# Substitutions in a two-helix minibinder against a DsrE family protein

An arginine stands beside a glutamate at one end of the binding site, a charged pair on a helical face otherwise rich in alanine and leucine. The target is a bacterial DsrE family protein, and the binder is a 63-residue minibinder.

Target sequence: MDTDQHFGLQVIICSGRGACERAVAGFGLALAAAASGTKVVILLTMHGAEWAIKTNGNQVDVPGFSSIAEYIDLIQNHGGRIELCATCLENACMLQGVGDGKRELRDGIHQVGLTNAATRTEHVPTVTF

Starting binder: PSESEKIILKIAKQMRRMREYLRERYESEGDDDDDDEDFEDFLEEMEIALKILERLAKRRLRQ

All structures and effects here are computed predictions, judged at the binding interface, and none is measured. Each trial makes substitutions in the binder and is compared with the running best, initially the starting design.

## 1. Lys10Ala/Gln14Met

Lys10Ala/Gln14Met gives a predicted loss of affinity. On helix 1, Lys10 has no steady contact, while Gln14 packs against target Phe65 and hydrogen-bonds to the backbone of target Gly64. The variant has no reliable pose. Losing the glutamine amide may matter, but the substitutions cannot be separated.

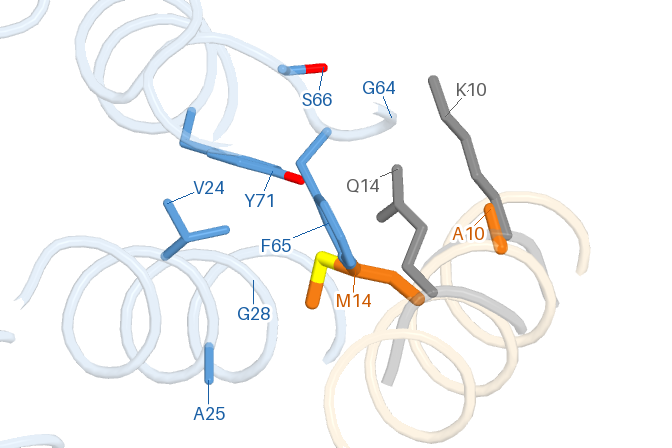
Gln14Met and Lys10Ala near target Gly64 and Phe65, with old side chains gray, new ones orange and target residues blue. These views use one predicted model apiece and draw its polar contacts as dashes; the text goes by what most predictions agree on, which may be fewer bonds.

## 2. Met18Leu

With Met18Leu introduced, the predicted affinity holds about steady. Leucine rests against target Glu21 and Phe65 from helix 1, just as methionine does, so either hydrophobic side chain seems adequate. The starting design remains the running best.

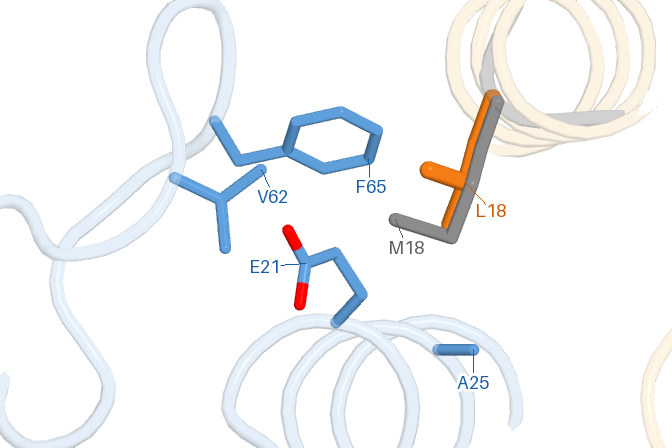
Met18Leu with target Glu21 and Phe65.

## 3. Phe42Tyr/Arg60Asn

The modelled interface after Phe42Tyr/Arg60Asn is plausibly less stable. On helix 2, Phe42 lies against target Glu21, Arg22 and Ala25, and Arg60 hydrogen-bonds to the backbone of target Ser36. The variant cannot be placed with confidence. An added hydroxyl on the ring or the shorter reach of asparagine could be responsible.

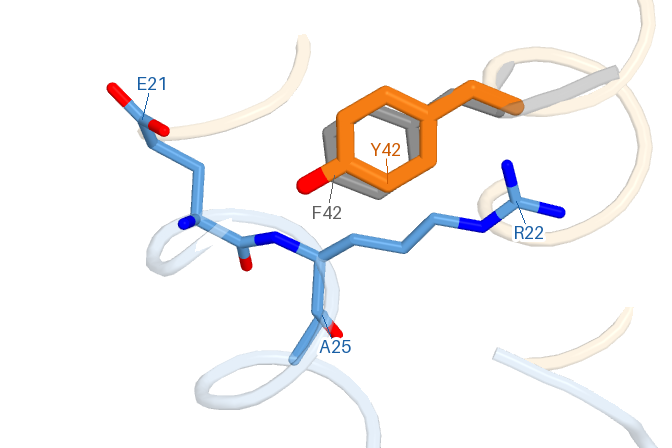
Phe42Tyr with target Glu21, Arg22 and Ala25.

## 4. Ser4Ala/Ile11Glu/Glu45Asn

After Ser4Ala/Ile11Glu/Glu45Asn, the predicted affinity is higher. On helix 1, Ala4 packs against target Ala35 where serine bonded to its backbone. Glu11 keeps isoleucine's contacts with target Gly28 and Ala32, leaves Leu31 and gains a hydrogen bond to Tyr71. Its methylenes can cover small residues while its carboxylate accepts a bond from the tyrosine hydroxyl.

On helix 2, Asn45 gives up the glutamate's salt bridge to target Arg22 and contact with Phe129, instead meeting Val127 and hydrogen-bonding to the Thr128 backbone. Binder Arg60 loses its bond to target Ser36. No single substitution can be credited, and all three enter the running best.

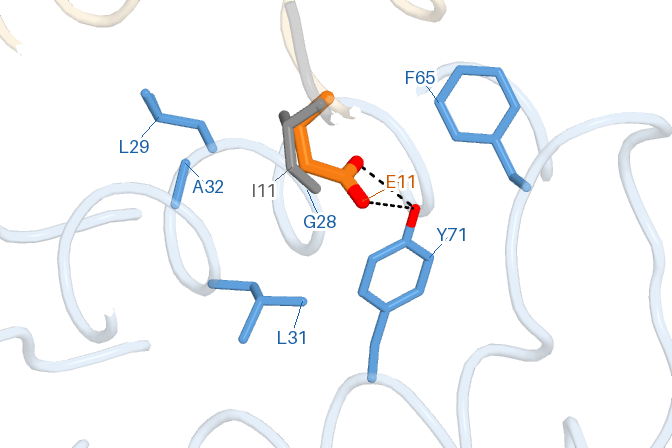
Ile11Glu with target Gly28, Leu31, Ala32 and Tyr71.

## 5. Ala4Gly/Glu11Lys/Leu22Met

Engineered into the running best, Ala4Gly/Glu11Lys/Leu22Met is predicted to loosen binding greatly. No dependable pose emerges. Glycine removes the methyl that meets target Ala35 and favors helices less, and lysine cannot accept a hydrogen bond from target Tyr71. Binder Leu22 only grazes target Glu21, making it a less likely cause.

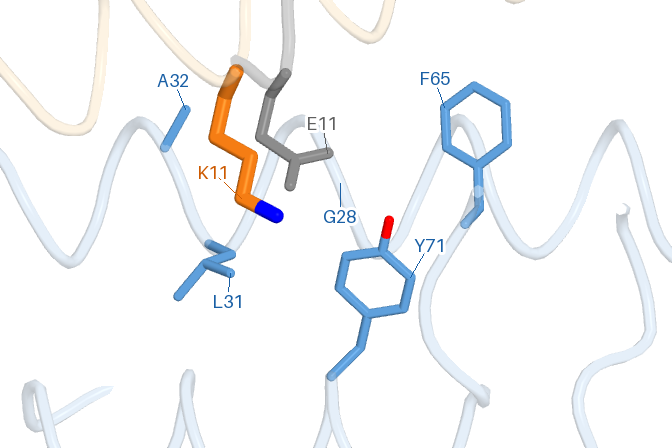
Glu11Lys with target Gly28, Ala32 and Tyr71.

## 6. Met18Leu/Met46Leu

Met18Leu/Met46Leu helps predicted binding and joins the running best. Leu18 keeps the contacts with target Glu21 and Phe65. On helix 2, position 46 trades a faint touch on target Phe129 for one on Ala25. Binder Arg60 regains its bond to target Ser36, while binder Gln14 loses its bond to target Gly64. Met18Leu alone was neutral on an earlier background, which hints at Leu46 or the combination, but the contacts offer no clear explanation.

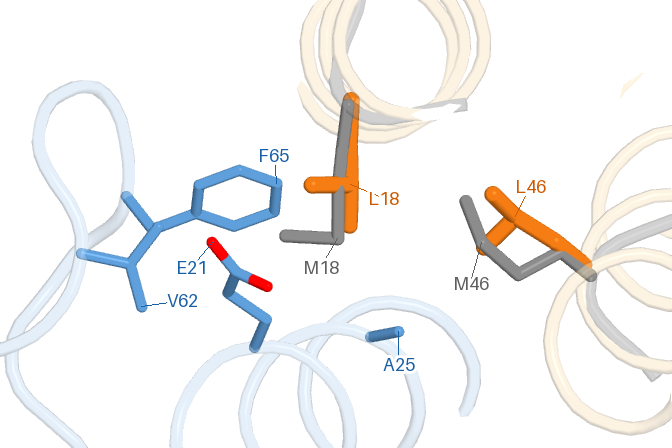
Met18Leu and Met46Leu with target Glu21, Ala25 and Phe65.

## 7. Glu11Val/Leu56Asn

Glu11Val/Leu56Asn gives a large predicted loss of affinity. The binder's placement becomes uncertain. Valine cannot hydrogen-bond to target Tyr71, and asparagine puts a polar group where Leu56, late in helix 2, packs against target Ala33 and Ser36. Either could contribute.

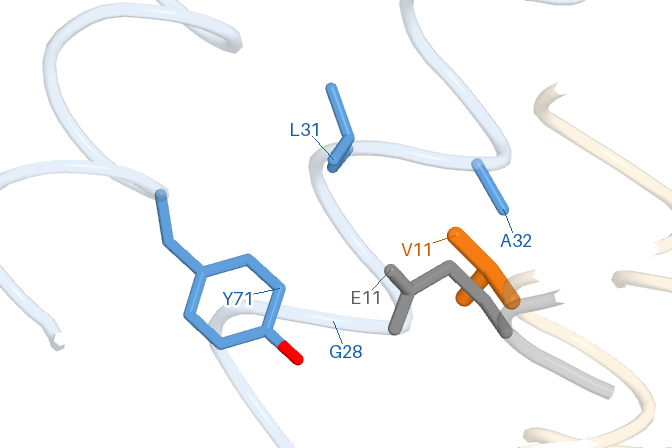
Glu11Val with target Gly28, Ala32 and Tyr71.

## 8. Ile48Met/Leu53Met

With Ile48Met/Leu53Met introduced, the predicted affinity barely moves. On helix 2, Met48 sits more fully on target Val127, and Met53 adds target Ala32 to its Leu29 contact. Binder Asn45 reaches target Phe129, but binder Glu11 comes off target Gly28 and Ala32. The gains and losses may cancel, and the pair is not kept.

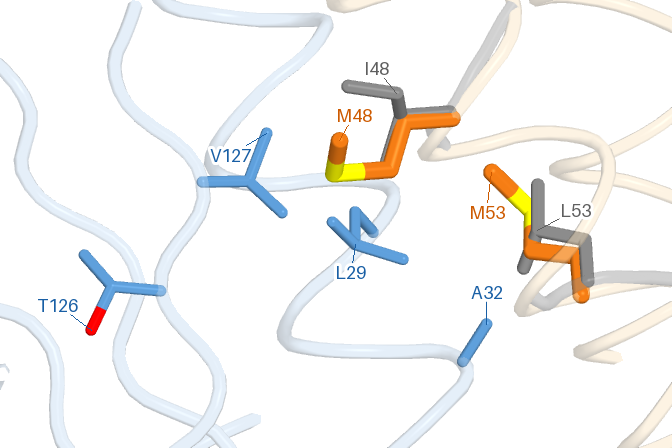
Leu53Met and Ile48Met with target Leu29, Ala32 and Val127.

## 9. Gln14Thr/Phe42Tyr

The modelled interface after Gln14Thr/Phe42Tyr is plausibly far less stable. The shorter Thr14 keeps target Phe65 but loses Gly64. Tyr42 hydrogen-bonds to the backbone of target Glu21 and stays on Arg22, while losing Ala25 and Phe129. The new bond apparently does not make up for the packing lost at both positions.

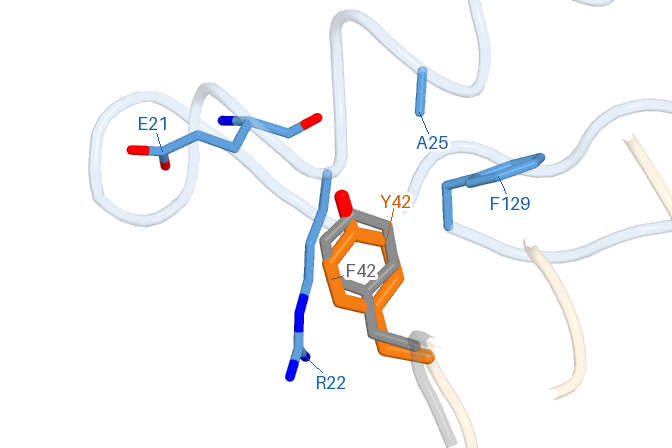
Phe42Tyr with target Glu21, Arg22, Ala25 and Phe129.

## 10. Glu11Ser/Leu56Ala

After Glu11Ser/Leu56Ala, the predicted affinity is far lower. No trustworthy pose remains. Serine is probably too short to reach target Tyr71, and alanine offers less cover for target Ala33 and Ser36. As in trial 7, the two positions change together, so their shares are unknown.

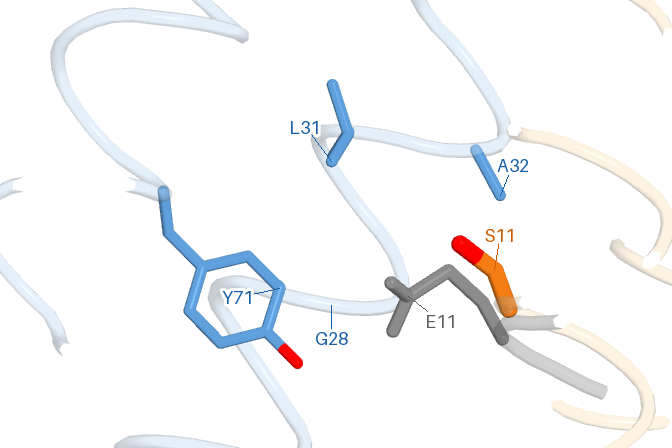
Glu11Ser with target Gly28, Ala32 and Tyr71.

## 11. Asp38Ser

Engineered into the running best, Asp38Ser is predicted to leave binding about the same. This helix 2 residue hydrogen-bonds to target Arg22 through its backbone, which serine preserves. The serine adds a further bond to that arginine without evident benefit, and Asp38 stays.

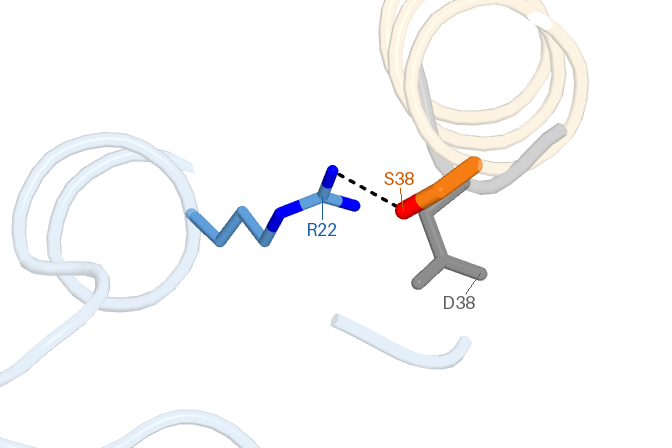
Asp38Ser with target Arg22.

## 12. Glu11Arg/Phe42Ala/Ile48Leu

Glu11Arg/Phe42Ala/Ile48Leu badly hurts predicted binding. The complex is not confidently modelled. Arginine replaces the acceptor for target Tyr71 with a bulky cation, and alanine removes the ring that covers target Arg22, Ala25 and Phe129. Both seem likelier causes than the conservative change at Ile48, which only brushes target Val127.

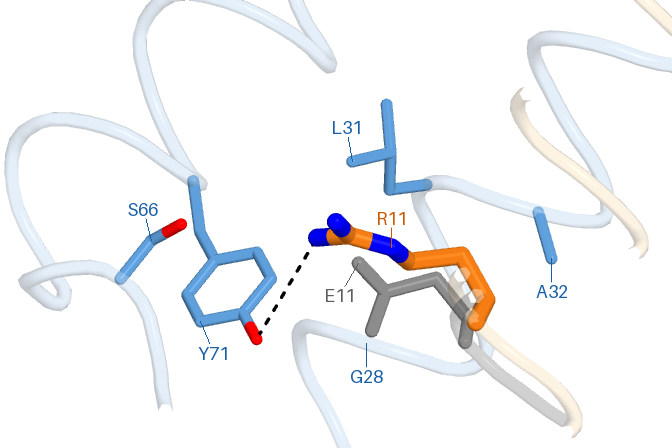
Glu11Arg with target Gly28, Ala32 and Tyr71.

## 13. Met15Leu

Met15Leu gives essentially no predicted change in affinity. On helix 1, leucine keeps methionine's contact with target Ala25 and adds Phe65, while binder Asn45 picks up target Phe129. Either hydrophobic side chain appears to serve, and Met15 is retained.

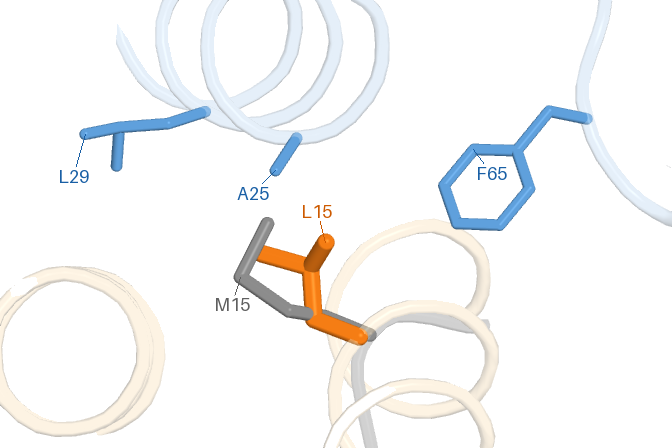
Met15Leu with target Ala25, Leu29 and Phe65.

## 14. Phe42Asp/Ile52Trp

With Phe42Asp/Ile52Trp introduced, the predicted affinity falls. Asp42 forms a salt bridge with target Arg22, but loses the ring's packing and sits near the like charge of target Glu21. On helix 2, Trp52 extends beyond target Leu29 to Leu9 and Pro125. Helix 1 contacts also shift: binder Ile7, Gln14 and Met15 gain some, while Ile8 and Glu11 lose some. The larger footprint of tryptophan does not secure a net gain.

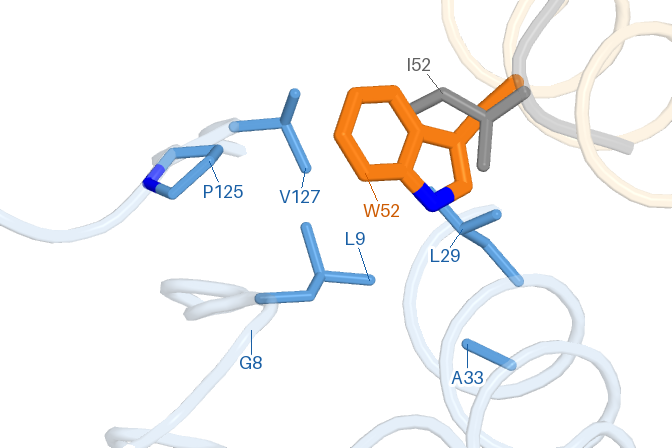
Ile52Trp with target Leu9, Leu29 and Pro125.

## 15. Glu11Met/Phe42Tyr

The modelled interface after Glu11Met/Phe42Tyr is plausibly much less stable. Met11 still packs against target Gly28, Ala32 and Tyr71 but lacks the hydrogen bond. Tyr42 bonds to the backbone of target Glu21 and Arg22 and again leaves Ala25 and Phe129. Binder Leu56 also loses target Ser36. Since Tyr42 appears in other losing variants, the loss cannot be pinned on Met11.

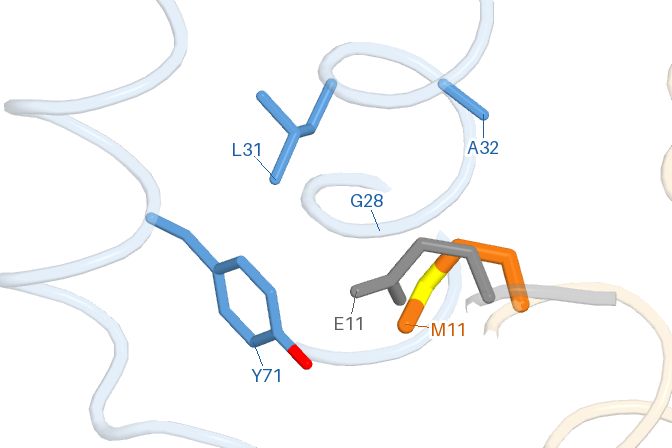
Glu11Met with target Gly28, Ala32 and Tyr71.

## 16. Phe42Asp

After Phe42Asp, the predicted affinity is lower. Aspartate forms a salt bridge with target Arg22 but loses Ala25 and Phe129. Binder Ala4, Asn45 and Ala49 also lose packing, though Gln14 regains its bond to target Gly64. This isolated substitution suggests that the ring's nonpolar coverage is worth more than a charge pair, and it could explain the loss in trial 14.

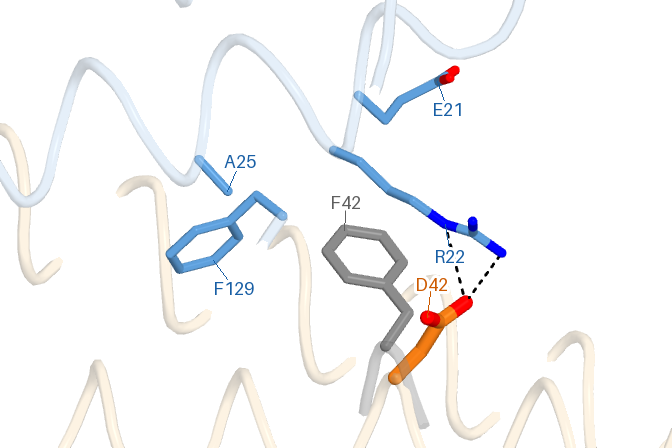
Phe42Asp with target Glu21, Arg22, Ala25 and Phe129.

## 17. Ile7Leu/Ile8Leu

Engineered into the running best, Ile7Leu/Ile8Leu is predicted to loosen binding. Early in helix 1, Leu7 keeps target Leu31 but loses Ala35, and Leu8 keeps target Ala32 but loses Ser36. Binder Arg60 drops its bond to target Ser36, while binder Gln14 and Asn45 gain contacts. Isoleucine's branch near the backbone may fit these small target residues better, at one position or both.

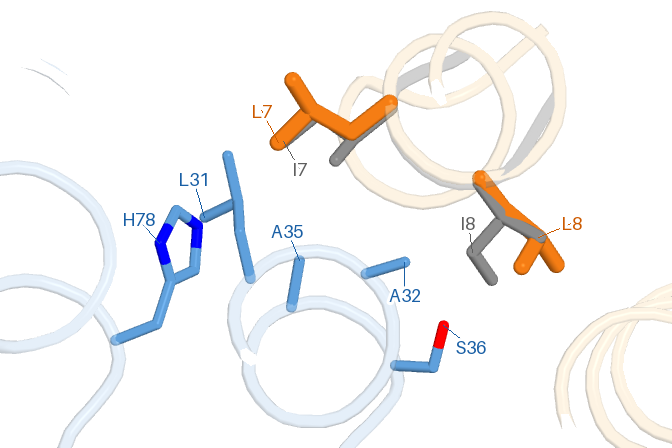
Ile7Leu and Ile8Leu with target Leu31, Ala32, Ala35 and Ser36.

## 18. Tyr21Ser

Tyr21Ser helps predicted binding and is carried forward. On helix 1, tyrosine only skims target Glu21, and serine makes no steady contact. However, binder Arg25, one turn along, now forms a salt bridge with that glutamate, and binder Asn45 meets target Phe129. Removing the ring plausibly clears room for the arginine.

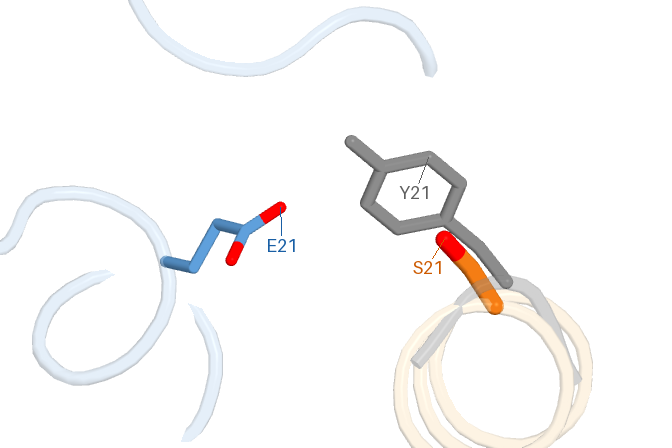
Tyr21Ser with target Glu21.

## What this target wants from a binder

The overall best comes from trial 18 and carries Ser4Ala/Ile11Glu/Met18Leu/Tyr21Ser/Glu45Asn/Met46Leu. Its interface is confidently modelled, and its predicted binding is far better than that of the start.

Final binder: PSEAEKIILKEAKQMRRLRESLRERYESEGDDDDDDEDFEDFLENLEIALKILERLAKRRLRQ

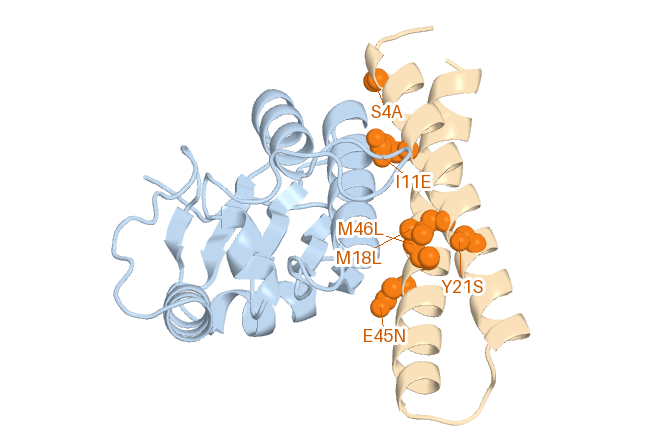
The final complex, with the target pale blue, the binder pale orange and side chains that differ from the start as orange spheres.

The predictions favor close nonpolar packing along the target's helical face. Binder Ile7 and Ile8 cover target Leu31, Ala32, Ala35 and Ser36, while binder Ala49, Ile52, Leu53 and Leu56 lie over target Leu29, Ala33 and Ser36. Binder Phe42 is favored over target Arg22, Ala25 and Phe129. Positions 15 and 18 accept methionine or leucine.

The favored polar contacts are binder Glu11 to target Tyr71, binder Asn45 to the target Thr128 backbone, and binder Arg25 to target Glu21, with a small residue at binder position 21. Every variant replacing Glu11 fares far worse, although each also carries other substitutions.

The predictions argue against trading the Phe42 ring for a charge. Less conclusively, they disfavor tyrosine or alanine there, replacing Gln14, shrinking Leu56 or making it polar, and swapping both Ile7 and Ile8 for leucine.